# Antibody Fv variants against a Sphingobacterium nuclear transport factor 2 family protein

The target is a nuclear transport factor 2 family protein from Sphingobacterium.

Target sequence: MTTLVKTFALAGLLLTSSVSLFASEGKAPKSSEKELNKSNVENVVDAYINGTVKGETTYLNQLFDNSFTQRTQSNPTQEPIGKSAYIKHLKNLDGITYQCEVDYQMLEKSDNYSLAKVTLDFENFTRTDYVTMIQGKNGWSVKEVNSVFKNK

Starting Fv, numbered sequentially along each chain: VH: QVQLQQSGPRLVRPSQTLSLTCAISGDSVDNEYAVHSWIRQSPSRGLEWLGRTLYNRIPGNKYAVSVESRITVNPDTSRNQFTLQLNSVTPEDTALYYCARFEFNPSTETTDFYWGQGTLVTVSS VL: QSALTQPASVSGSPGQSITISCTGTSSVMRNYDFLHWYQQHPDKAPKVLLYEVSKRPSGVSSRFSGSKSGNTASLTISGLQAEDQADYHCQSRDSSGNWVFGGGTKLTVL

Backbone model:
Amino acid sequence: MTTLVKTFALAGLLLTSSVSLFASEGKAPKSSEKELNKSNVENVVDAYINGTVKGETTYLNQLFDNSFTQRTQSNPTQEPIGKSAYIKHLKNLDGITYQCEVDYQMLEKSDNYSLAKVTLDFENFTRTDYVTMIQGKNGWSVKEVNSVFKNK
Amino acid sequence: QVQLQQSGPRLVRPSQTLSLTCAISGDSVDNEYAVHSWIRQSPSRGLEWLGRTLYNRIPGNKYAVSVESRITVNPDTSRNQFTLQLNSVTPEDTALYYCARFEFNPSTETTDFYWGQGTLVTVSS
Amino acid sequence: QSALTQPASVSGSPGQSITISCTGTSSVMRNYDFLHWYQQHPDKAPKVLLYEVSKRPSGVSSRFSGSKSGNTASLTISGLQAEDQADYHCQSRDSSGNWVFGGGTKLTVL
Repeated sequence: MTTLVKTFALAGLLLTSSVSLFASEGKAPKSSEKELNKSNVENVVDAYINGTVKGETTYLNQLFDNSFTQRTQSNPTQEPIGKSAYIKHLKNLDGITYQCEVDYQMLEKSDNYSLAKVTLDFENFTRTDYVTMIQGKNGWSVKEVNSVFKNK
Repeated sequence: QVQLQQSGPRLVRPSQTLSLTCAISGDSVDNEYAVHSWIRQSPSRGLEWLGRTLYNRIPGNKYAVSVESRITVNPDTSRNQFTLQLNSVTPEDTALYYCARFEFNPSTETTDFYWGQGTLVTVSS
Repeated sequence: QSALTQPASVSGSPGQSITISCTGTSSVMRNYDFLHWYQQHPDKAPKVLLYEVSKRPSGVSSRFSGSKSGNTASLTISGLQAEDQADYHCQSRDSSGNWVFGGGTKLTVL
């Protein structure tokens, strides 16, 4: 059973009027392009969980900052994984929902920086993702993920 | 240097369960970047994907619609292998069965493809 | 009933170039990340020849190249050699994530 994701009231706002300049302009995208609402940091955490745990890949390019990196602590000498490689990894999971209980806690929430602790509780181990988010001109995005594994 | 070695019976009677094992050497079955699959081949159907498993399963398994009511694919981390069970077999399940591992390398953004040697399984009385 | 259509057979002479096509629906062909080609000699397991339309693994000759236009992917073998005589399979995934293979193409080198 999937743990309910806590949803908080929208707190984030778009940064500048220049960012909103592109709202509603141009022709409707063909069938598959939808915009992620990045004005609320909790929406970004939810999109992260949906993309990494529940197989929702629609928003992955919007979700991650272009300078995004991911690391797993169990191999500290491994080079960080960039946005392109991480998205490809998630897409290779074929939209599969992991069998785990998922929960998150905001450890820091400020005007331009937020840190979420996302816990994935599996049968034999726990995976914890420390999700660093930044607010840029286009709203909040995931800048960095550090994954920690702990055996039970 | 990953290698896949298959084992299992070559003759199975109709209505019984076909069980095959794919042993992995050179890396772990629980590699998060690896997908482990069973694929079969027959003259009438060509290559046919049956299903695959991912580390941290359920619903990490996915099966072809044609067999989903009869198939189970399980990783076994203690023996570093993954298995196929296909229930209620008929002569239509006669085929050459392959296990395969598709592995994404995030450092190089390349994918490696490993196949077992194949096991010809005949379903006959 | 394969979601991917390949010609049943293709032939060519040594030194020639040949192309094997693989055609599917837009949903099956849209994502380049899943489009792969395998070479299979008799009594051998399939061996990946190209992945993600055109990427060539280490050890695969540059005589093998791939492309995609619309809903058709193409495998081209230039400078055909006797050892290229084999079966060739394309693979992709459907919109639900199921893996699909073409029916295979038998290449004969005359």

All structures and binding effects described here are computational predictions, not measurements.

## CDR-H3 and the target helix

Round 1 makes VH E109W, replacing a glutamate that hydrogen-bonds to target S84 and rests against A85. What this produces is weaker predicted binding. The variant cannot be placed reliably on the target, but a bulky indole plausibly substitutes poorly for a carboxylate beside serine. The starting Fv remains the parent sequence.

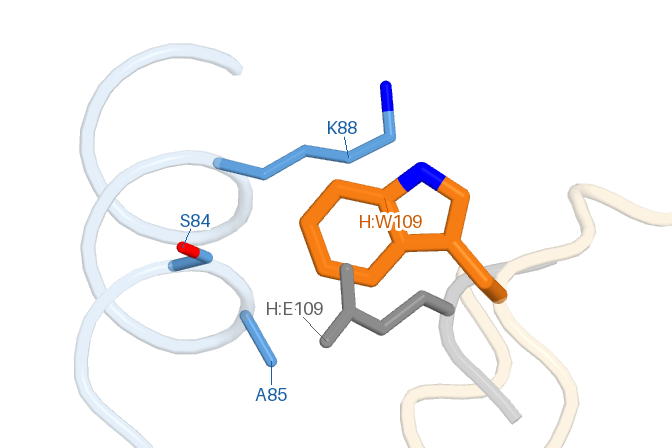
VH E109W, with the old side chain in gray, the new one in orange and target S84, A85 and K88 in blue. Dashes in these pictures mark polar contacts in a single prediction; a bond that most other predictions lack is treated as absent in the text.

Round 2 tests VH F104W, at a ring that lies against target A85, K88 and H89. The variant shows a loss in computed affinity. Its binding geometry is uncertain, and tryptophan may be too large for this patch of helix.

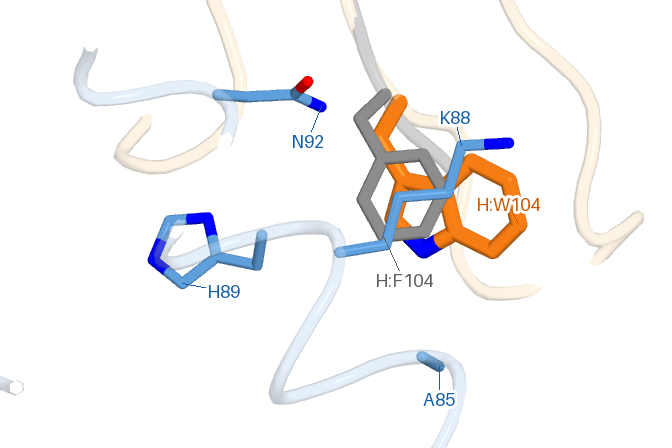
VH F104W, overlaid on the earlier design's pose, with target A85, K88, H89 and N92.

## The margins of the interface

Round 3 introduces VH E32H, where the glutamate only grazes target T72, H89 and F149. The mutation is predicted to weaken the interaction greatly. No dependable pose emerges, and the faint original contacts do not explain so large an effect.

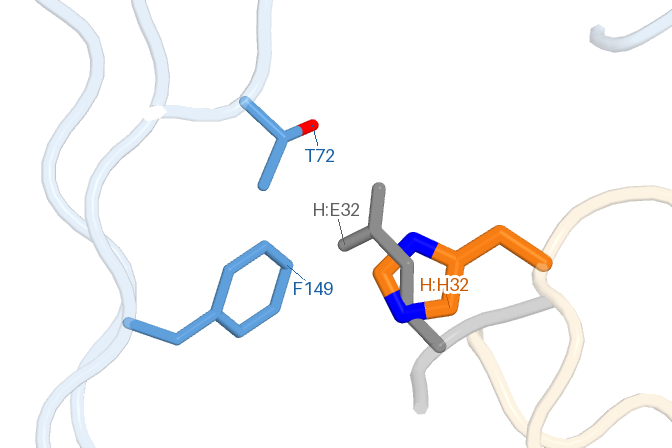
VH E32H beside target T72 and F149.

Round 4 makes VL D33Y, at an aspartate in marginal contact with target K88. With this mutation, modelled binding goes down. The tyrosine's position is unresolved, though losing a negative charge near a lysine could be unfavorable.

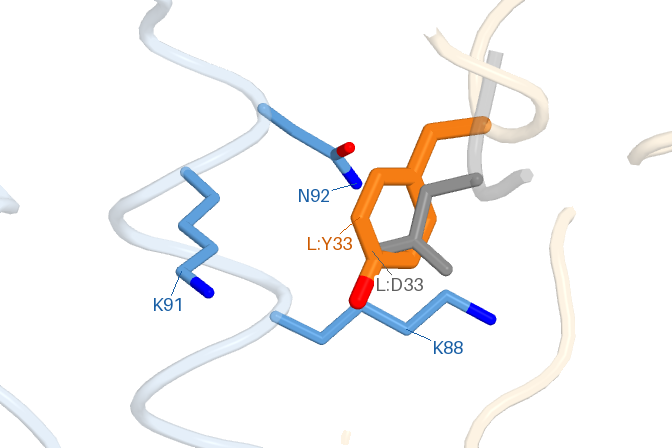
VL D33Y with target K88, K91 and N92.

Round 5 tests VH I58S, where the isoleucine just brushes target Y98. The result is tighter predicted binding, and the mutation enters the parent sequence. Serine touches Y98 just as lightly, so the contacts offer no explanation. A small polar residue may suit a position where a hydrophobic one finds little to cover.

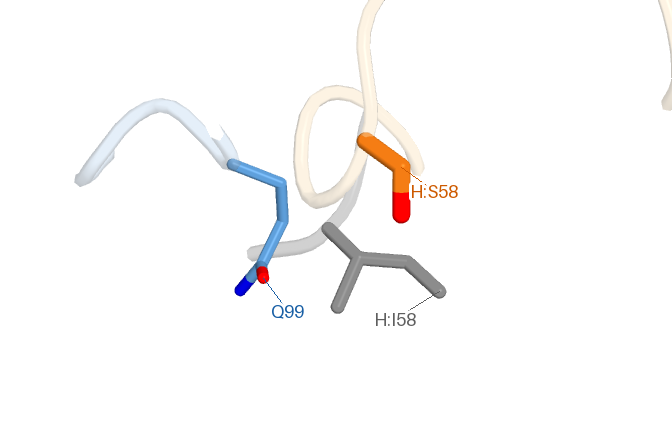
VH I58S near target Q99.

Round 6 combines VH R52L and VL D33E. The arginine lies against target I96, while the aspartate scarcely reaches target K88 and K91. The pair gives a gain in predicted affinity, and both mutations are carried forward. VH L52 keeps the I96 contact, and VL E33 meets K91 in a salt bridge. Contacts also form from VH K62, VL F34 and VL R93 to target I96, K91 and N92, respectively. Leucine plausibly suits its nonpolar partner, and glutamate reaches farther than aspartate, but neither mutation is tested alone.

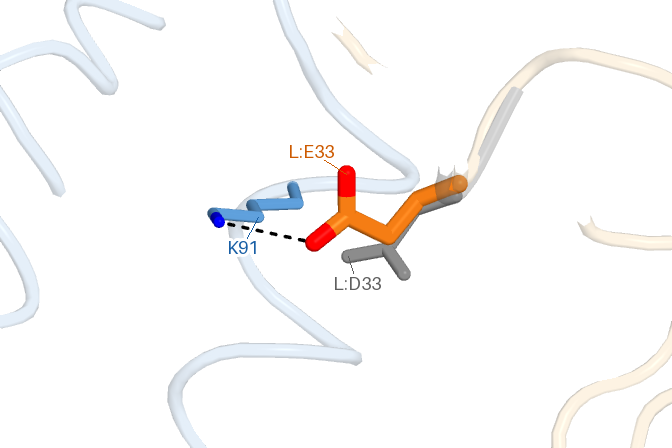
VL D33E and target K91, with the old binder overlaid on the new pose.

## Around target H89 and I81

Round 7 makes VH Y33R, replacing a tyrosine that sits against target H89. This mutation sharply weakens the modelled interaction. The Fv shifts, arginine only skims target I81 and H89, and VH E109 loses its packing against target S84. A flexible, charged chain probably cannot replace the flat surface that tyrosine offers the histidine.

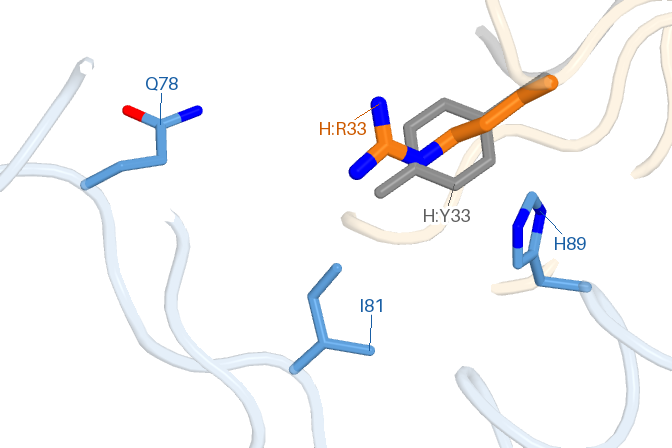
VH Y33R with target Q78, I81 and H89.

Round 8 tests VH F104Y, at the phenylalanine covering target A85, K88 and H89. When the hydroxyl is added, predicted binding falls. Tyrosine retains these partners and hydrogen-bonds to the A85 backbone. Elsewhere, VH R57 gains target F125, while VL R93 stops packing against target N92. The new bond may not repay the cost of fitting a larger, more polar ring.

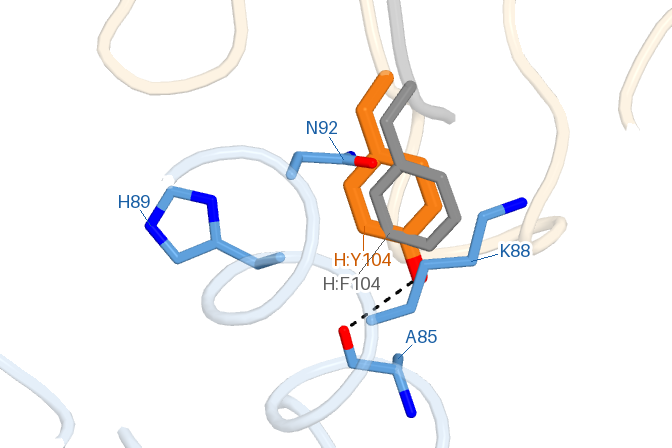
VH F104Y with target A85, K88, H89 and N92.

Round 9 pairs VH Y33L with VH S58N. In the parent sequence, the tyrosine contacts target H89, and the serine touches target Y98 and hydrogen-bonds to R127. What the pair produces is much weaker computed binding. Both new residues keep those contacts, although the pose moves. Loss of the aromatic ring would agree with round 7, but the asparagine may also contribute.

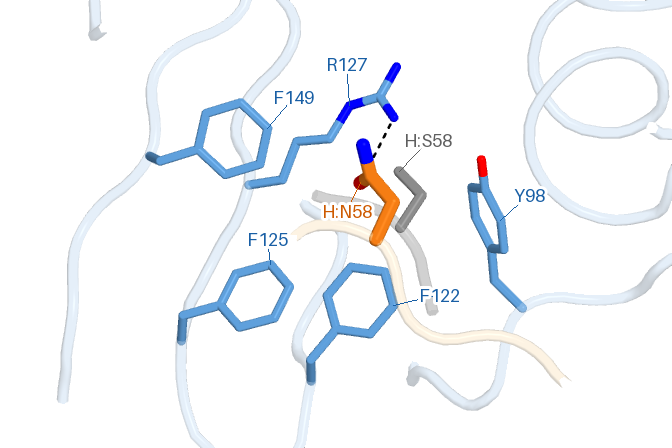
VH S58N among target Y98, F122, F125, R127 and F149.

Round 10 combines VH P106M and VL G97K. The proline rests on target I81, and the glycine lightly touches target D94 and G95. The variant shows a large loss in predicted affinity. Methionine reaches target I81, A85, Y86 and H89, lysine contacts D94 and G95, and both it and VL R93 form salt bridges with D94. However, the Fv moves, VL F34 leaves target K91, and VL R93 loses its packing and backbone hydrogen bond to target N92. The added contacts seem to displace a better arrangement, and either mutation could be responsible.

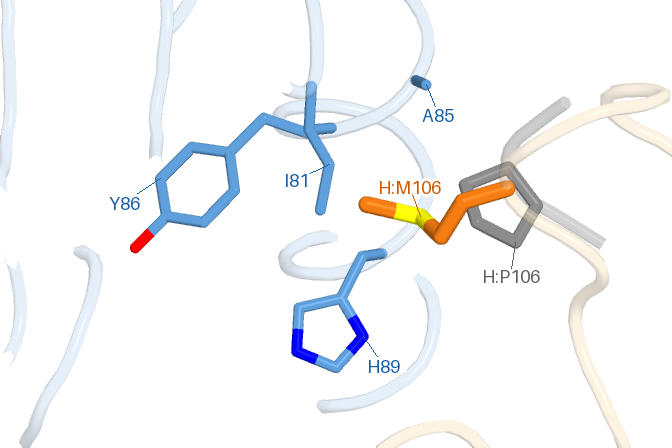
VH P106M with target I81, A85, Y86 and H89.

## CDR-H2 and the loops along the helix

Round 11 introduces VH L54D, at a leucine lying against target L93 and Y98. The mutation is expected to weaken the interaction severely. No reliable pose is obtained, but burying a carboxylate against this largely nonpolar surface is likely to be costly.

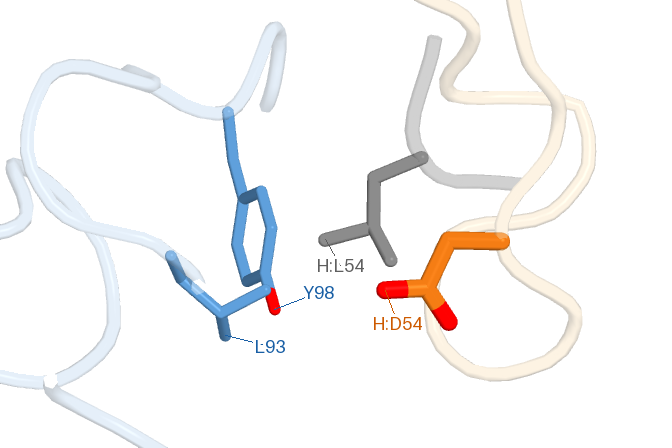
VH L54D beside target L93 and Y98.

Round 12 makes VH R57G, removing a side chain that leans on target F149. With glycine here, modelled binding goes down. The position no longer holds a stable contact and the pose shifts. VH P59 gains target Y98, while VL E33 and VL R93 lose packing against target K91 and N92, respectively. Arginine probably helps by covering aromatic surface, and glycine may also loosen the loop.

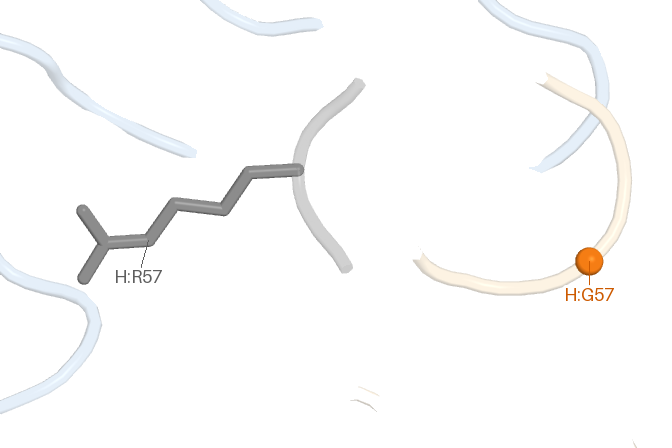
VH R57G, with the old binder overlaid on the new pose and no target residue near enough to draw.

Round 13 applies VH F104W to the current parent sequence, where phenylalanine still meets target A85, K88 and H89. The result is far weaker predicted binding. As in round 2, the complex is poorly defined, suggesting that the intervening mutations have made no room for a larger ring.

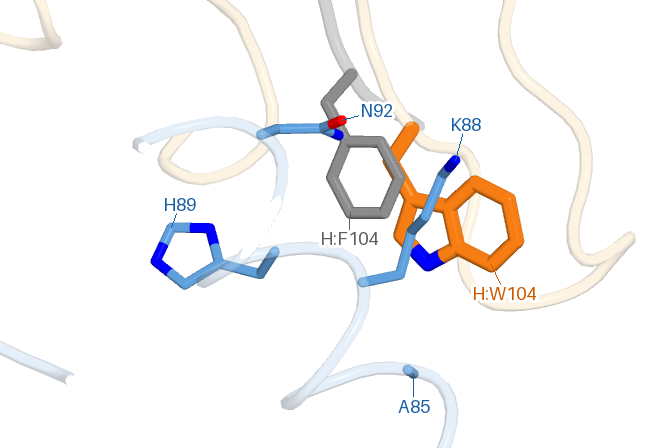
VH F104W with target A85, K88, H89 and N92.

Round 14 tests VH L54V, at the leucine contacting target L93 and Y98. The variant gains computed affinity and becomes the parent sequence. Valine keeps only L93, and in the shifted pose VH R57 and VH S58 both meet target F125. Packing is lost between VH K62 and target I96, and between VL R93 and target N92. A shorter side chain that stays nonpolar, unlike aspartate, may let the loop settle toward F125.

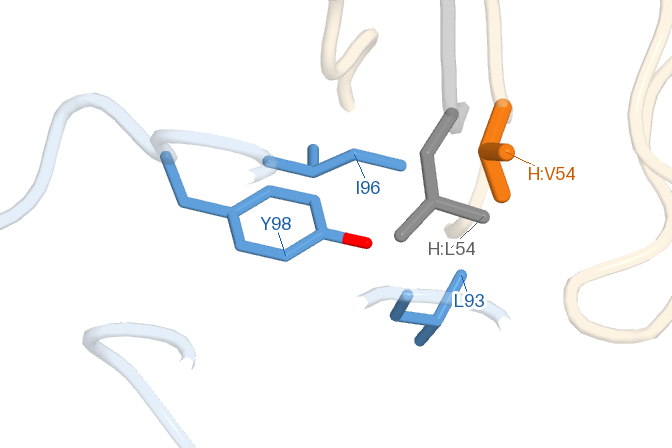
VH L54V with target L93, I96 and Y98.

Round 15 combines VL R30G and VL E33D. The arginine has no persistent target contact, whereas the glutamate lies against target K88 and forms a salt bridge with K91. Together, the mutations weaken the predicted interaction. Neither new residue engages the target consistently. VH R57 and VH S58 leave target F125, and VH E109 loses a salt bridge to K88. In exchange, VH S58 regains target Y98 and R127, and VH P59 meets target F122. Aspartate's shorter reach would fit round 6, although an effect of VL R30G cannot be excluded.

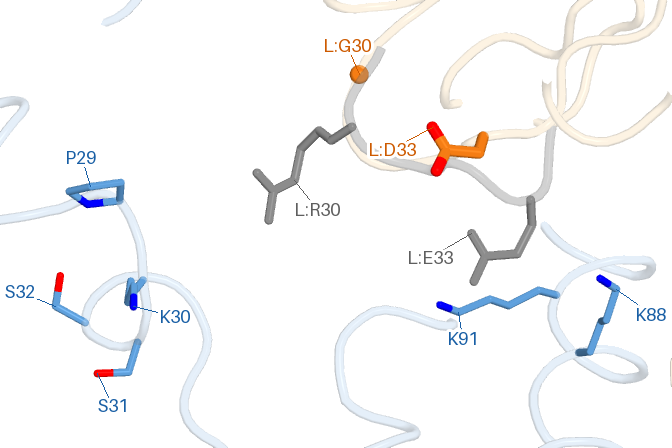
VL E33D and VL R30G with target P29, K30, S31, S32, K88 and K91.

Round 16 makes VH S58D, where the serine sits against target F125. With aspartate in place, computed binding drops. The F125 contact survives, but the pose changes. A charge is probably less well tolerated beside this aromatic ring than a small neutral hydroxyl.

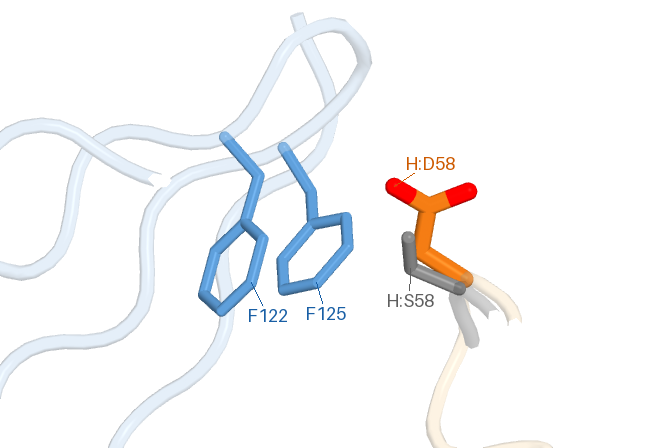
VH S58D beside target F122 and F125.

Round 17 introduces VH P106L, at the proline resting on target I81. What this produces is much weaker modelled binding. Leucine still touches I81, but the Fv shifts, VH F104 loses target H89, and VH E109 loses both its packing against target S84 and its salt bridge to K88. Proline may hold CDR-H3 in the shape its neighbors need, which would also fit round 10.

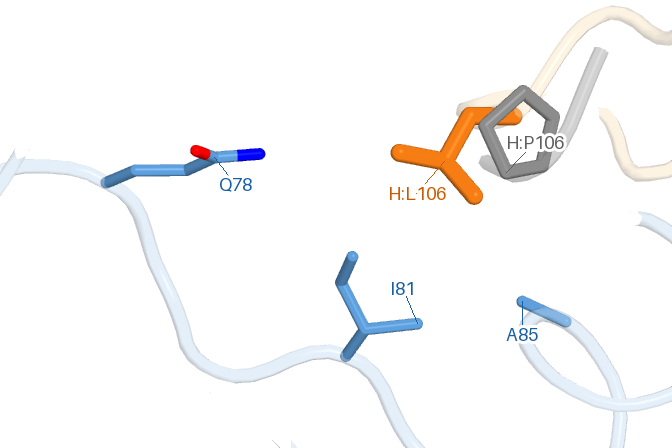
VH P106L with target Q78, I81 and A85, the old binder overlaid on the new pose.

## The interface as a whole

The best design is the round 14 variant, which carries VH R52L, VH L54V, VH I58S and VL D33E. Its predicted binding is far better than that of the starting Fv, and its interface is modelled with confidence.

Final Fv: VH: QVQLQQSGPRLVRPSQTLSLTCAISGDSVDNEYAVHSWIRQSPSRGLEWLGLTVYNRSPGNKYAVSVESRITVNPDTSRNQFTLQLNSVTPEDTALYYCARFEFNPSTETTDFYWGQGTLVTVSS VL: QSALTQPASVSGSPGQSITISCTGTSSVMRNYEFLHWYQQHPDKAPKVLLYEVSKRPSGVSSRFSGSKSGNTASLTISGLQAEDQADYHCQSRDSSGNWVFGGGTKLTVL

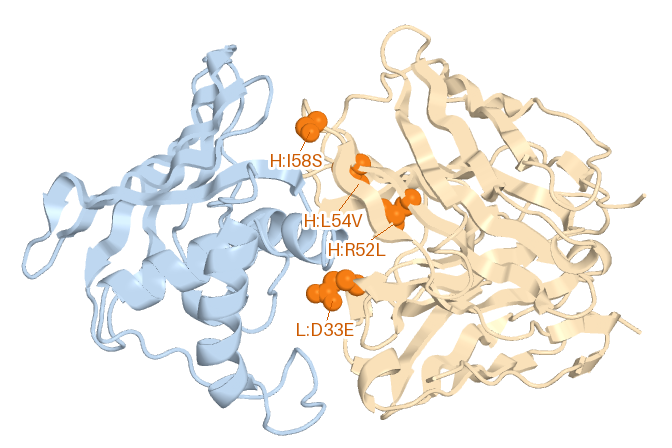
The final complex, with the target in pale blue, the Fv in pale orange and side chains that differ from the start as orange spheres.

The predictions favor aromatic residues against the target helix, with tyrosine at VH 33 on H89 and phenylalanine at VH 104 across A85, K88 and H89. Beside them, proline is preferred at VH 106, on target I81. Acidic residues meet the helix's lysines: VH E109 and VL E52 pair with target K88, and VL E33 with K91, although the preference for glutamate over aspartate at VL 33 rests on paired mutations. Glutamate is also favored over histidine at VH 32, for reasons the contacts leave open.

In CDR-H2, the favored design places nonpolar VH L52 and VH V54 on target I96 and L93, respectively. The long side chain of VH R57 covers target F125 and F149, with a small neutral serine beside it at VH 58.

The predictions disfavor larger rings at VH 104, aromatics in place of the acids at VH 109 and VL 33, negative charge at VH 54 or VH 58, and replacement of VH Y33, VH R57 or VH P106. They also caution against adding contacts at the expense of those already made along the target helix.